# Shaping a nanobody against a Desulfobacteraceae monooxygenase family protein

Our target is an antibiotic biosynthesis monooxygenase family protein from Desulfobacteraceae, possibly just one domain of it. The site lies on two helical stretches, and our binder is a nanobody of 126 residues.

Here is the target: MPVKVVIKRKFKNPDIPKISQMLVQARTNAMHEQGYISSETLRGCENPNEIVVLSMWEEKKDWDNFKDCSTRRELEAVFAEMLEAPAEAVVYRMGMGAP

And here is the starting nanobody: EVQLQASGGGLVQAGGSLRLSCAASGRTDNNVTMAWFRQAPGKEREFVTAINGIVDAASYTDSVKGRFTISRDNAKNTVYLEMNSLKPEDTAVYYCATSEIFALSVEVLSRVPYYWGQGTQVTVSS

Computed backbone of the complex, before any changes:
Amino acid sequence: MPVKVVIKRKFKNPDIPKISQMLVQARTNAMHEQGYISSETLRGCENPNEIVVLSMWEEKKDWDNFKDCSTRRELEAVFAEMLEAPAEAVVYRMGMGAP
Amino acid sequence: EVQLQASGGGLVQAGGSLRLSCAASGRTDNNVTMAWFRQAPGKEREFVTAINGIVDAASYTDSVKGRFTISRDNAKNTVYLEMNSLKPEDTAVYYCATSEIFALSVEVLSRVPYYWGQGTQVTVSS
């Protein structure tokens, strides 16, 4: 059952070129993982220092494996230095079907 | 589709210095990591150093810290390895490599996938 992961980040100082570079890198790391389908980056209209990444995975366990892997941990540590608060991640099931 | 050309190897006496170069061509825009590995005769290829393009940071295996320096020239898509205070145990074929995967620690950098260049021989005589 595919899942969508919503990651919200609120950046302290919106260095857009650097943030964009890091988000592209996060996507690149994810693309090498089992079960990655796609991702999309959104910027807040009212709070432009809020950035949301929507990623889609074939199964929840594929996200769980990537979420905790060493390469993601190291990149997330770099993000953490730029954030006002820890990133928020929420996982949703795709579609109207029941599990 | 990325091509890596390593050069600058040679024979040097212990205590000496060498500078290796690695020129990258082809599709280079996705490669966040440029790294040097080495392989001594009868040993597995081991990580030496890498430079990261996002955080402008270099990582070094413990045996080369303080003696080796990695740097890069983005305009030329070239990475350099300055090797000083060379020891006989530094004798190896040195490989330039690049990766699309972000990593910073030596442990993780040693395990991510790389595209490999051809090696250049470094021989340090006692």
């Amino acid at each position: 059952m595919p899942v969508k992961v919503v990651i919200k980040r609120k950046f302290k100082n919106p260095d857009i070129p650097k943030i964009s570079q890091m988000l592209v890198q996060a996507r690149t790391n994810a693309m090498h993982e089992q079960g990655y389908i796609s991702s999309e980056t959104l910027r807040g209209c009212e709070n432009p220092n809020e950035i949301v990444v929507l990623s889609m995975w074939e199964e929840k366990k594929d996200w769980d494996n990537f979420k905790d892997c060493s390469t993601r941990r190291e990149l997330e540590a770099v993000f953490a230095e730029m954030l006002e608060a820890p990133a928020e991640a929420v996982v949703y099931r795709m579609g109207m079907g029941a599990p | 589709e990325v091509q890596l050309q390593a050069s600058g190897g040679g024979l040097v006496q212990a205590g000496g210095s060498l500078r290796l170069s690695c020129a990258a061509s082809g599709r280079t825009d996705n490669n966040v990591t440029m790294a040097w590995f080495r392989q001594a005769p009868g040993k597995e290829r081991e990580f030496v150093t890498a430079i990261n393009g996002i955080v402008d940071a270099a990582s070094y295996t413990d045996s080369v810290k303080g003696r080796f320096t990695i740097s890069r020239d983005n305009a030329k898509n070239t990475v350099y390895l300055e090797m000083n205070s060379l020891k006989p145990e530094d004798t190896a074929v040195y490989y330039c490599a690049t990766s699309e995967i972000f990593a910073l620690s030596v442990e993780v950098l040693s395990r991510v996938p790389y595209y490999w260049g051809q090696g250049t021989q470094v021989t340090v005589s006692s």

No affinity measurements back what follows: structures and outcomes alike are predictions. Numbering runs sequentially along each chain, without an antibody scheme.

One stretch of the site presents Lys18, Gln21, Met22, Gln25, Thr28, Asn29 and His32, and the other Ser70, Thr71, Glu74, Leu75 and Val78. We compare each mutant with the parent sequence, meaning the best design so far.

## I54Q

We begin in the binder's CDR2, where Ile54 rests against the target's Gln21 and Gln25 and hydrogen-bonds through its backbone to Lys18. With glutamine here, predicted affinity is about the same. The nanobody adopts a different pose, however, with Gln54 touching target Val24, so this says little about glutamine in the original setting. We keep the parent sequence.

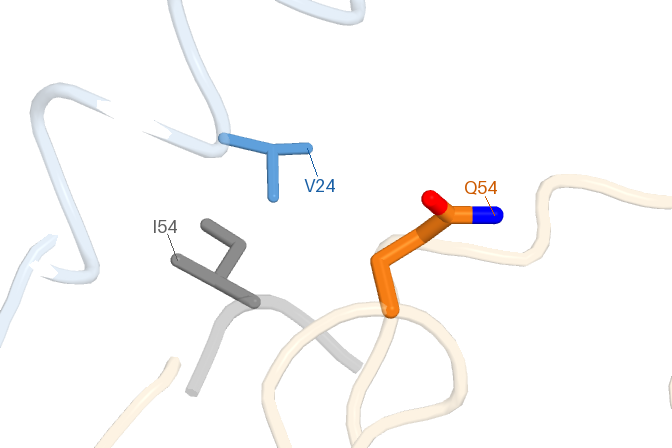
I54Q near target Val24, with the old binder laid onto the new pose; in the close-ups, old side chains are gray, new ones orange and target residues blue. Dashes in these pictures mark polar contacts in a single prediction; only those that persist from model to model count as bonds in the text.

## V108T

Val108, in CDR3, sits against the target's Ser70, Thr71 and Glu74. Swap it for threonine, and the mutant is expected to be a stronger binder.

Thr108 keeps those contacts and adds hydrogen bonds to Ser70 and Glu74. Threonine has nearly the shape of valine, so it probably fills the same space while offering a hydroxyl to polar neighbors. Although the binder's Glu100 loses its hydrogen bond to target His32, this becomes the parent sequence.

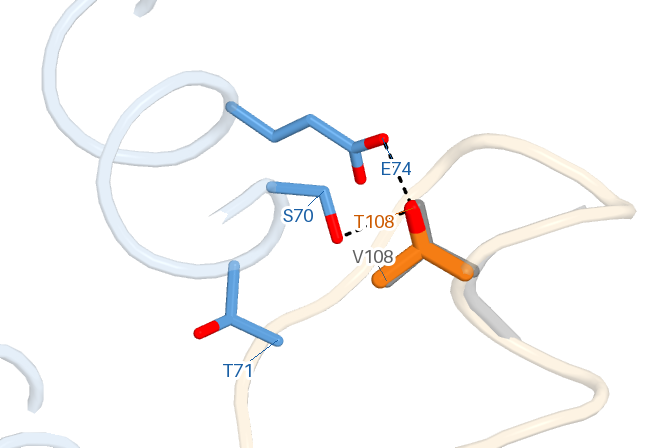
V108T with target Ser70, Thr71 and Glu74.

## V32A/V112R

The binder's Val32, in CDR1, leans on target Gln25, while Val112, in CDR3, only grazes target Thr71. With alanine and arginine in their places, predicted affinity decreases.

Ala32 has no steady contact, and Arg112 lies against Thr71. New hydrogen bonds from the binder's Asn31 and Gly53 to target Gln21 evidently do not compensate. The cost could come from the lost valine contact or from accommodating a long, charged arginine. Neither swap is kept.

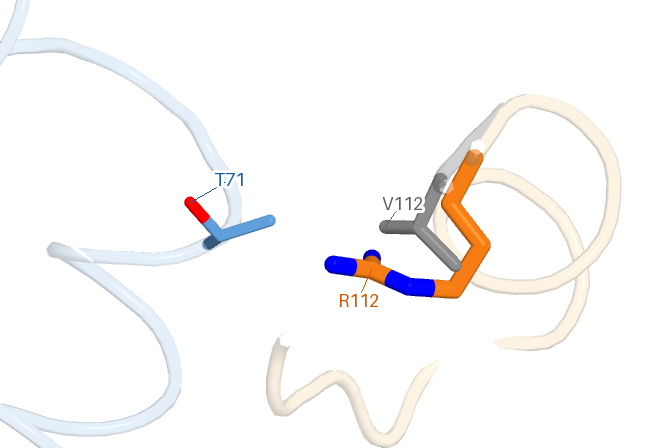
V112R beside target Thr71.

## D29S

Asp29, in the binder's CDR1, has no steady contact with the target. Changing it to serine leaves predicted affinity essentially unchanged. Ser29 makes no lasting contact either, so the charge removed is probably too far away to matter. The parent sequence stands.

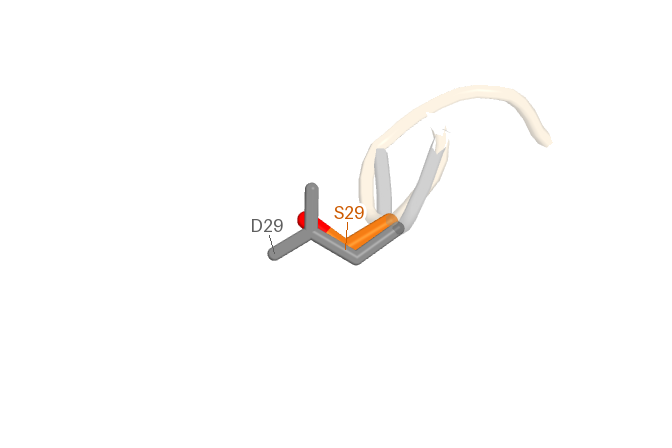
D29S, with no target residue close enough to draw.

## I54L/S99T

Now we return to Ile54, with its contacts to target Lys18, Gln21 and Gln25, and also change Ser99, a CDR3 residue with no steady target contact. Predicted affinity increases, and we carry both swaps forward.

Leu54 preserves the old contacts and also reaches target Met22, while Thr99 stays off the interface. Elsewhere, the binder's Glu100 regains its bond to target His32, and Ile101 loses touch with target Asn29. Leucine branches farther from the backbone than isoleucine, which may help it meet the nonpolar methionine, but Thr99 could also contribute by shaping the loop.

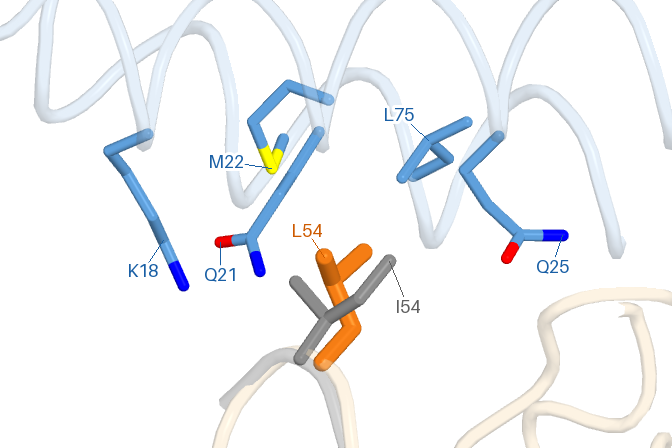
I54L among target Lys18, Gln21, Met22, Gln25 and Leu75.

## F102L/L104Y

Phe102, in CDR3, spans both helical stretches, touching the target's Gln25, Glu74, Leu75 and Val78, with a backbone hydrogen bond to Asn29. Its neighbor Leu104 bonds through its backbone to Glu74. This mutant is expected to be a much weaker binder, and we set it aside.

No reliable pose emerges, so we cannot read new contacts. Leucine may underfill the ring's space, or tyrosine may crowd the loop.

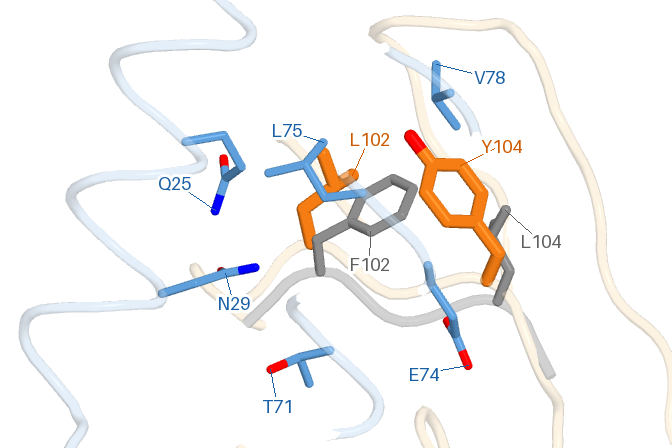
F102L/L104Y with target Gln25, Asn29, Thr71, Glu74, Leu75 and Val78.

## F102N

Here only the binder's Phe102 changes, trading the ring that touches target Gln25, Glu74, Leu75 and Val78 for asparagine. Predicted affinity decreases sharply, and the complex cannot be placed with confidence.

This time one swap is responsible. A small polar amide is probably a poor substitute for a broad ring covering nonpolar leucine and valine. Phe102 stays.

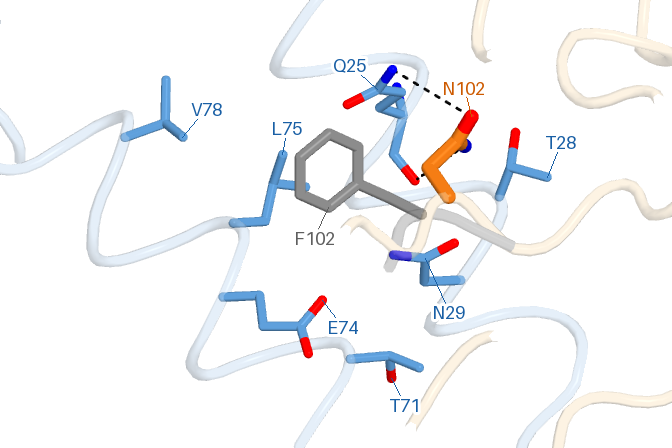
F102N with target Gln25, Thr28, Asn29, Thr71, Glu74, Leu75 and Val78.

## A103M/S105D

In CDR3, Ala103 just brushes the target's Thr71 and Glu74, and Ser105 hydrogen-bonds to Glu74 through both backbone and side chain. With methionine and aspartate, we expect a far weaker binder.

There is no trustworthy pose to inspect. Aspartate would put a negative charge beside Glu74, and methionine may be too long for its slot. Either could explain the result, and we keep neither.

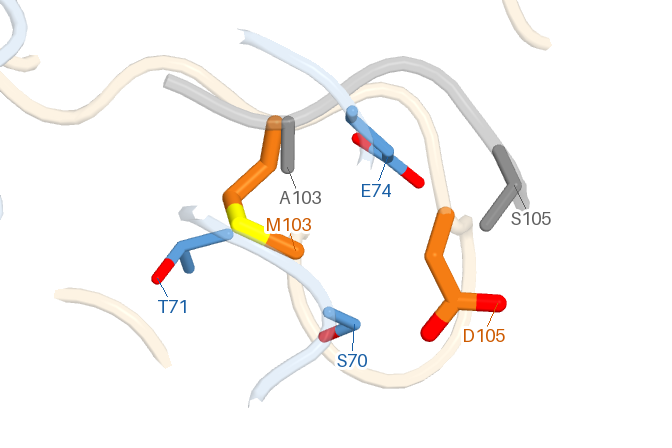
A103M/S105D near target Ser70, Thr71 and Glu74.

## I101N/S105P

The binder's Ile101 lies against target His32 and Thr71, while Ser105 bonds to target Glu74. Putting in asparagine and proline brings a large decrease in predicted affinity and leaves the pose uncertain.

Proline has neither a backbone NH nor a hydroxyl to donate to Glu74, and asparagine gives up isoleucine's nonpolar surface. Both are plausible costs, and the parent sequence remains.

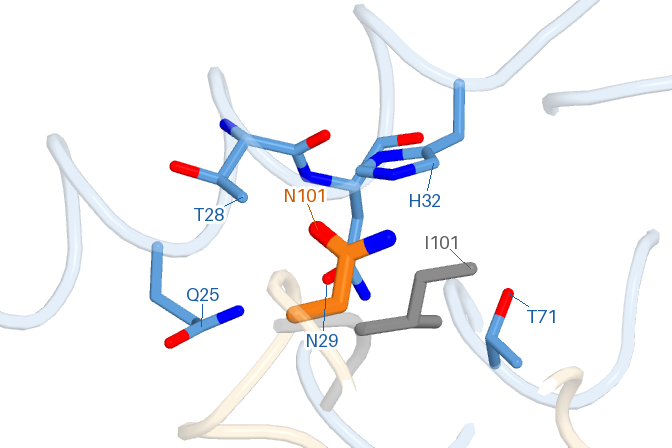
I101N near target Gln25, Thr28, Asn29, His32 and Thr71, with the mutant laid onto the earlier design's pose.

## D29S

This swap comes up again, now alongside Leu54 and Thr99, with the binder's Asp29 still lacking steady target contact. Predicted affinity holds about level. Serine again stays clear of the target, consistent with a position outside the interface, and we retain Asp29.

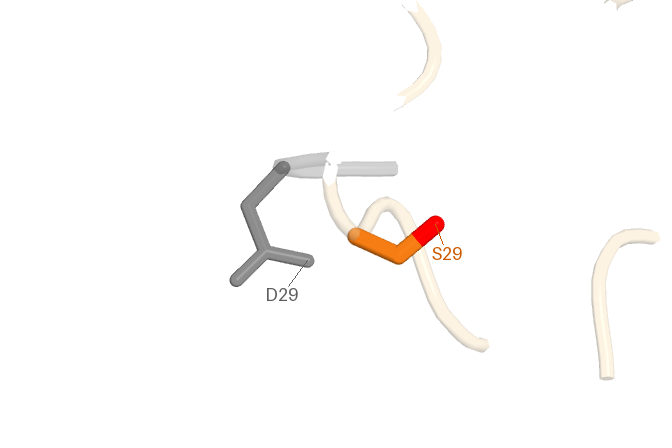
D29S, with no target residue near enough to be shown.

## V32A

Next, the binder's Val32, which touches target Gln25, becomes alanine on its own. The mutant is expected to bind about as well as the parent sequence, which we keep.

Ala32 has no steady contact, so the valine's contribution seems small. That points toward Arg112, or the combination, as the trouble in V32A/V112R, though the parent sequence has changed since then.

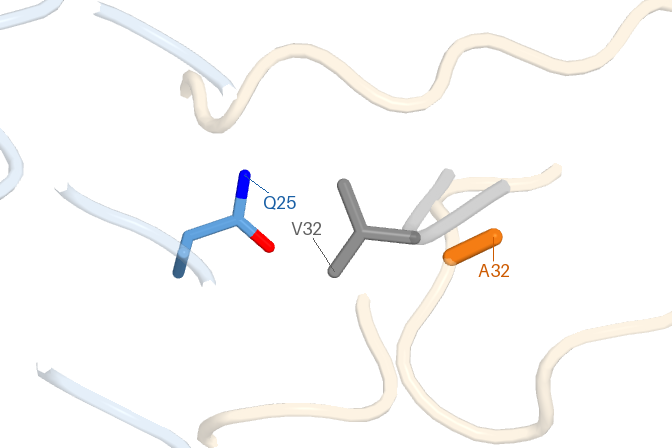
V32A beside target Gln25.

## F102Y/S105N

This pair changes the binder's Phe102, which bridges target Gln25 and the Glu74, Leu75 and Val78 patch, and Ser105, which bonds to Glu74. Predicted affinity decreases steeply, and the mutant is dropped.

Tyr102 keeps the same partners, while Asn105 holds Glu74 only through its backbone. The binder's Asn31 gains contact with target Gln21, and Val32 leaves Gln25. These modest shifts do not explain so large a loss. Burying tyrosine's hydroxyl near nonpolar residues may be costly, but the swaps are not separated here.

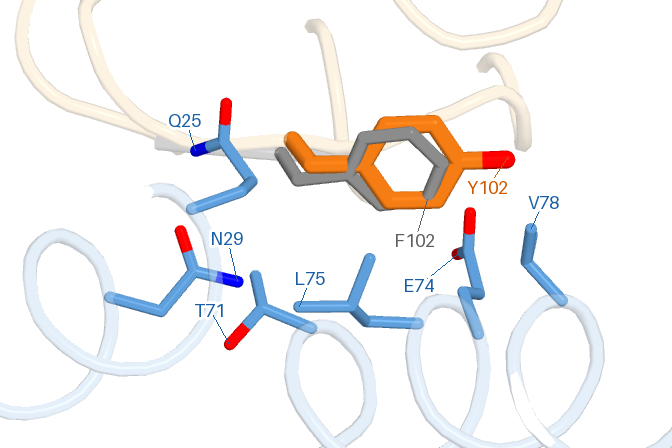
F102Y with target Gln25, Asn29, Thr71, Glu74, Leu75 and Val78.

## V32P/F102N

The binder's Val32 and Phe102 both touch target Gln25, and the ring also reaches Glu74, Leu75 and Val78. With proline and asparagine, the mutant is expected to be a much weaker binder, and no dependable pose is found.

F102N did this alone, so we learn little about proline. We stay with the parent sequence.

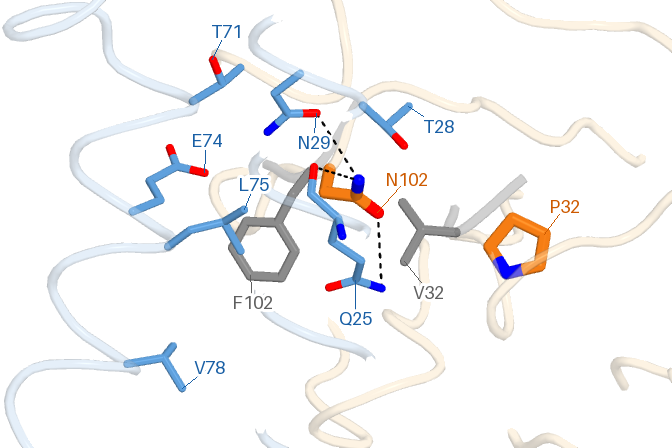
V32P/F102N with target Gln25, Thr28, Asn29, Thr71, Glu74, Leu75 and Val78.

## T33V/S105N

Thr33, in CDR1, has no steady target contact, while Ser105, in CDR3, bonds to target Glu74. Together, valine and asparagine give what is expected to be a stronger binder, our new parent sequence.

Asn105 bonds to Glu74 through backbone and side chain and now also nestles against it. Val33 stays off the interface, and the binder's Glu100 again loses its bond to target His32. A neutral amide plausibly suits the glutamate, though Val33 may help indirectly. Since asparagine can be accommodated here, Tyr102 becomes the likelier cause of the loss in F102Y/S105N.

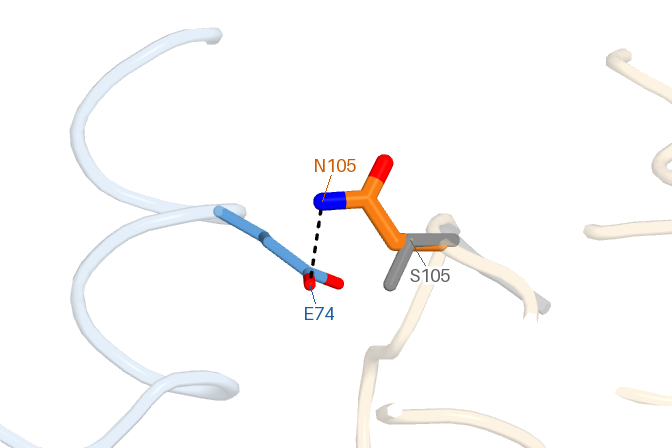
S105N beside target Glu74.

## V32N/L54H

The binder's Val32 touches target Gln25, and Leu54 lies against Gln21, Met22 and Gln25, with its backbone bonded to Lys18. Making both polar causes a large decrease in predicted affinity, so neither swap is kept.

Asn32 scarcely reaches Gln25. His54 keeps the Lys18 bond and the glutamine contacts, even adding a hydrogen bond to Gln25, but it loses Met22. Since alanine was tolerated at position 32, histidine's fit is a reasonable suspect, although asparagine may carry its own penalty.

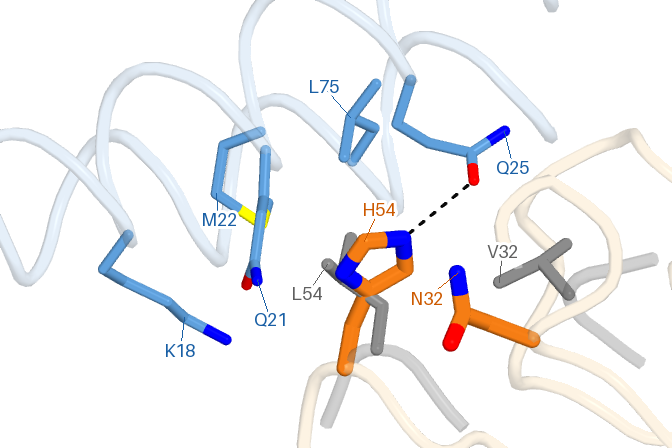
V32N/L54H with target Lys18, Gln21, Met22, Gln25 and Leu75.

## I101Y/A103Y

In CDR3, Ile101 contacts target His32 and Thr71, and Ala103 lightly touches Thr71 and Glu74. With tyrosine at both positions, we expect a far weaker binder, and the parent sequence stays.

Tyr101 meets the target's Asn29 and Thr71, Tyr103 meets Ser70 and Thr71, and Phe102 gains a backbone bond to Thr71. But the binder's Thr108 loses its hold on Ser70 and Thr71, suggesting that the added bulk displaces that part of the loop.

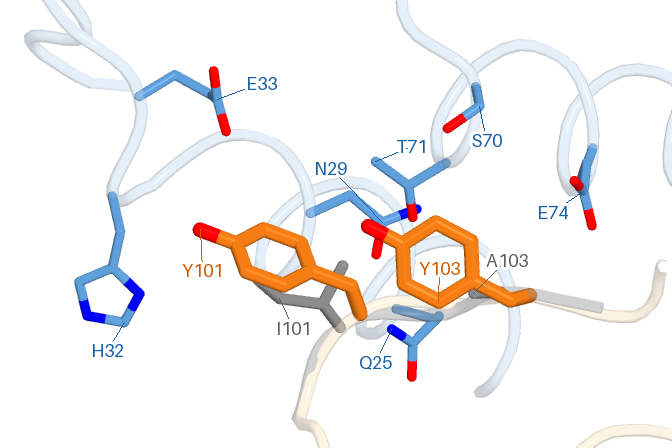
I101Y/A103Y near target Asn29, His32, Ser70, Thr71 and Glu74.

## What this target wants

The best design carries T33V/I54L/S99T/S105N/V108T. It is expected to be a much stronger binder than the starting nanobody, and its interface is predicted with confidence.

Here is its sequence: EVQLQASGGGLVQAGGSLRLSCAASGRTDNNVVMAWFRQAPGKEREFVTAINGLVDAASYTDSVKGRFTISRDNAKNTVYLEMNSLKPEDTAVYYCATTEIFALNVETLSRVPYYWGQGTQVTVSS

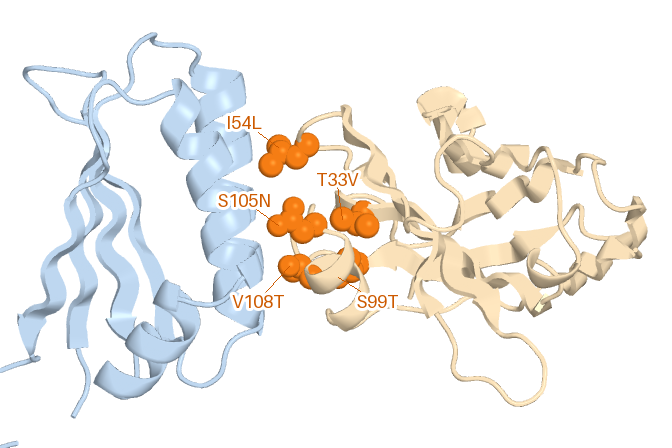
The whole final complex, with the target pale blue, the binder pale orange and side chains that differ from the start as orange spheres.

The predictions favor an interface carried mainly by CDR3. At its center, binder position 102 wants phenylalanine, bridging target Gln25 and the nonpolar Leu75 and Val78. Beside it, Ile101 covers target His32 and Thr71, and the backbone of Glu100 bonds to Gln25.

Around target Glu74, they favor neutral hydrogen-bond donors: the binder's backbone at 104 and 105, asparagine or serine at 105, and threonine at 108, which also reaches Ser70. In CDR2, they favor aliphatic side chains, with Leu54 reaching target Met22 and Val55 touching Val78. Binder positions 29 and 32 tolerate serine and alanine, respectively.

Above all, the predictions argue against replacing Phe102. With less certainty, since these swaps came in pairs, they discourage aspartate or proline at binder position 105, asparagine at 101, bulky residues at 101 and 103, histidine at 54 and arginine at 112.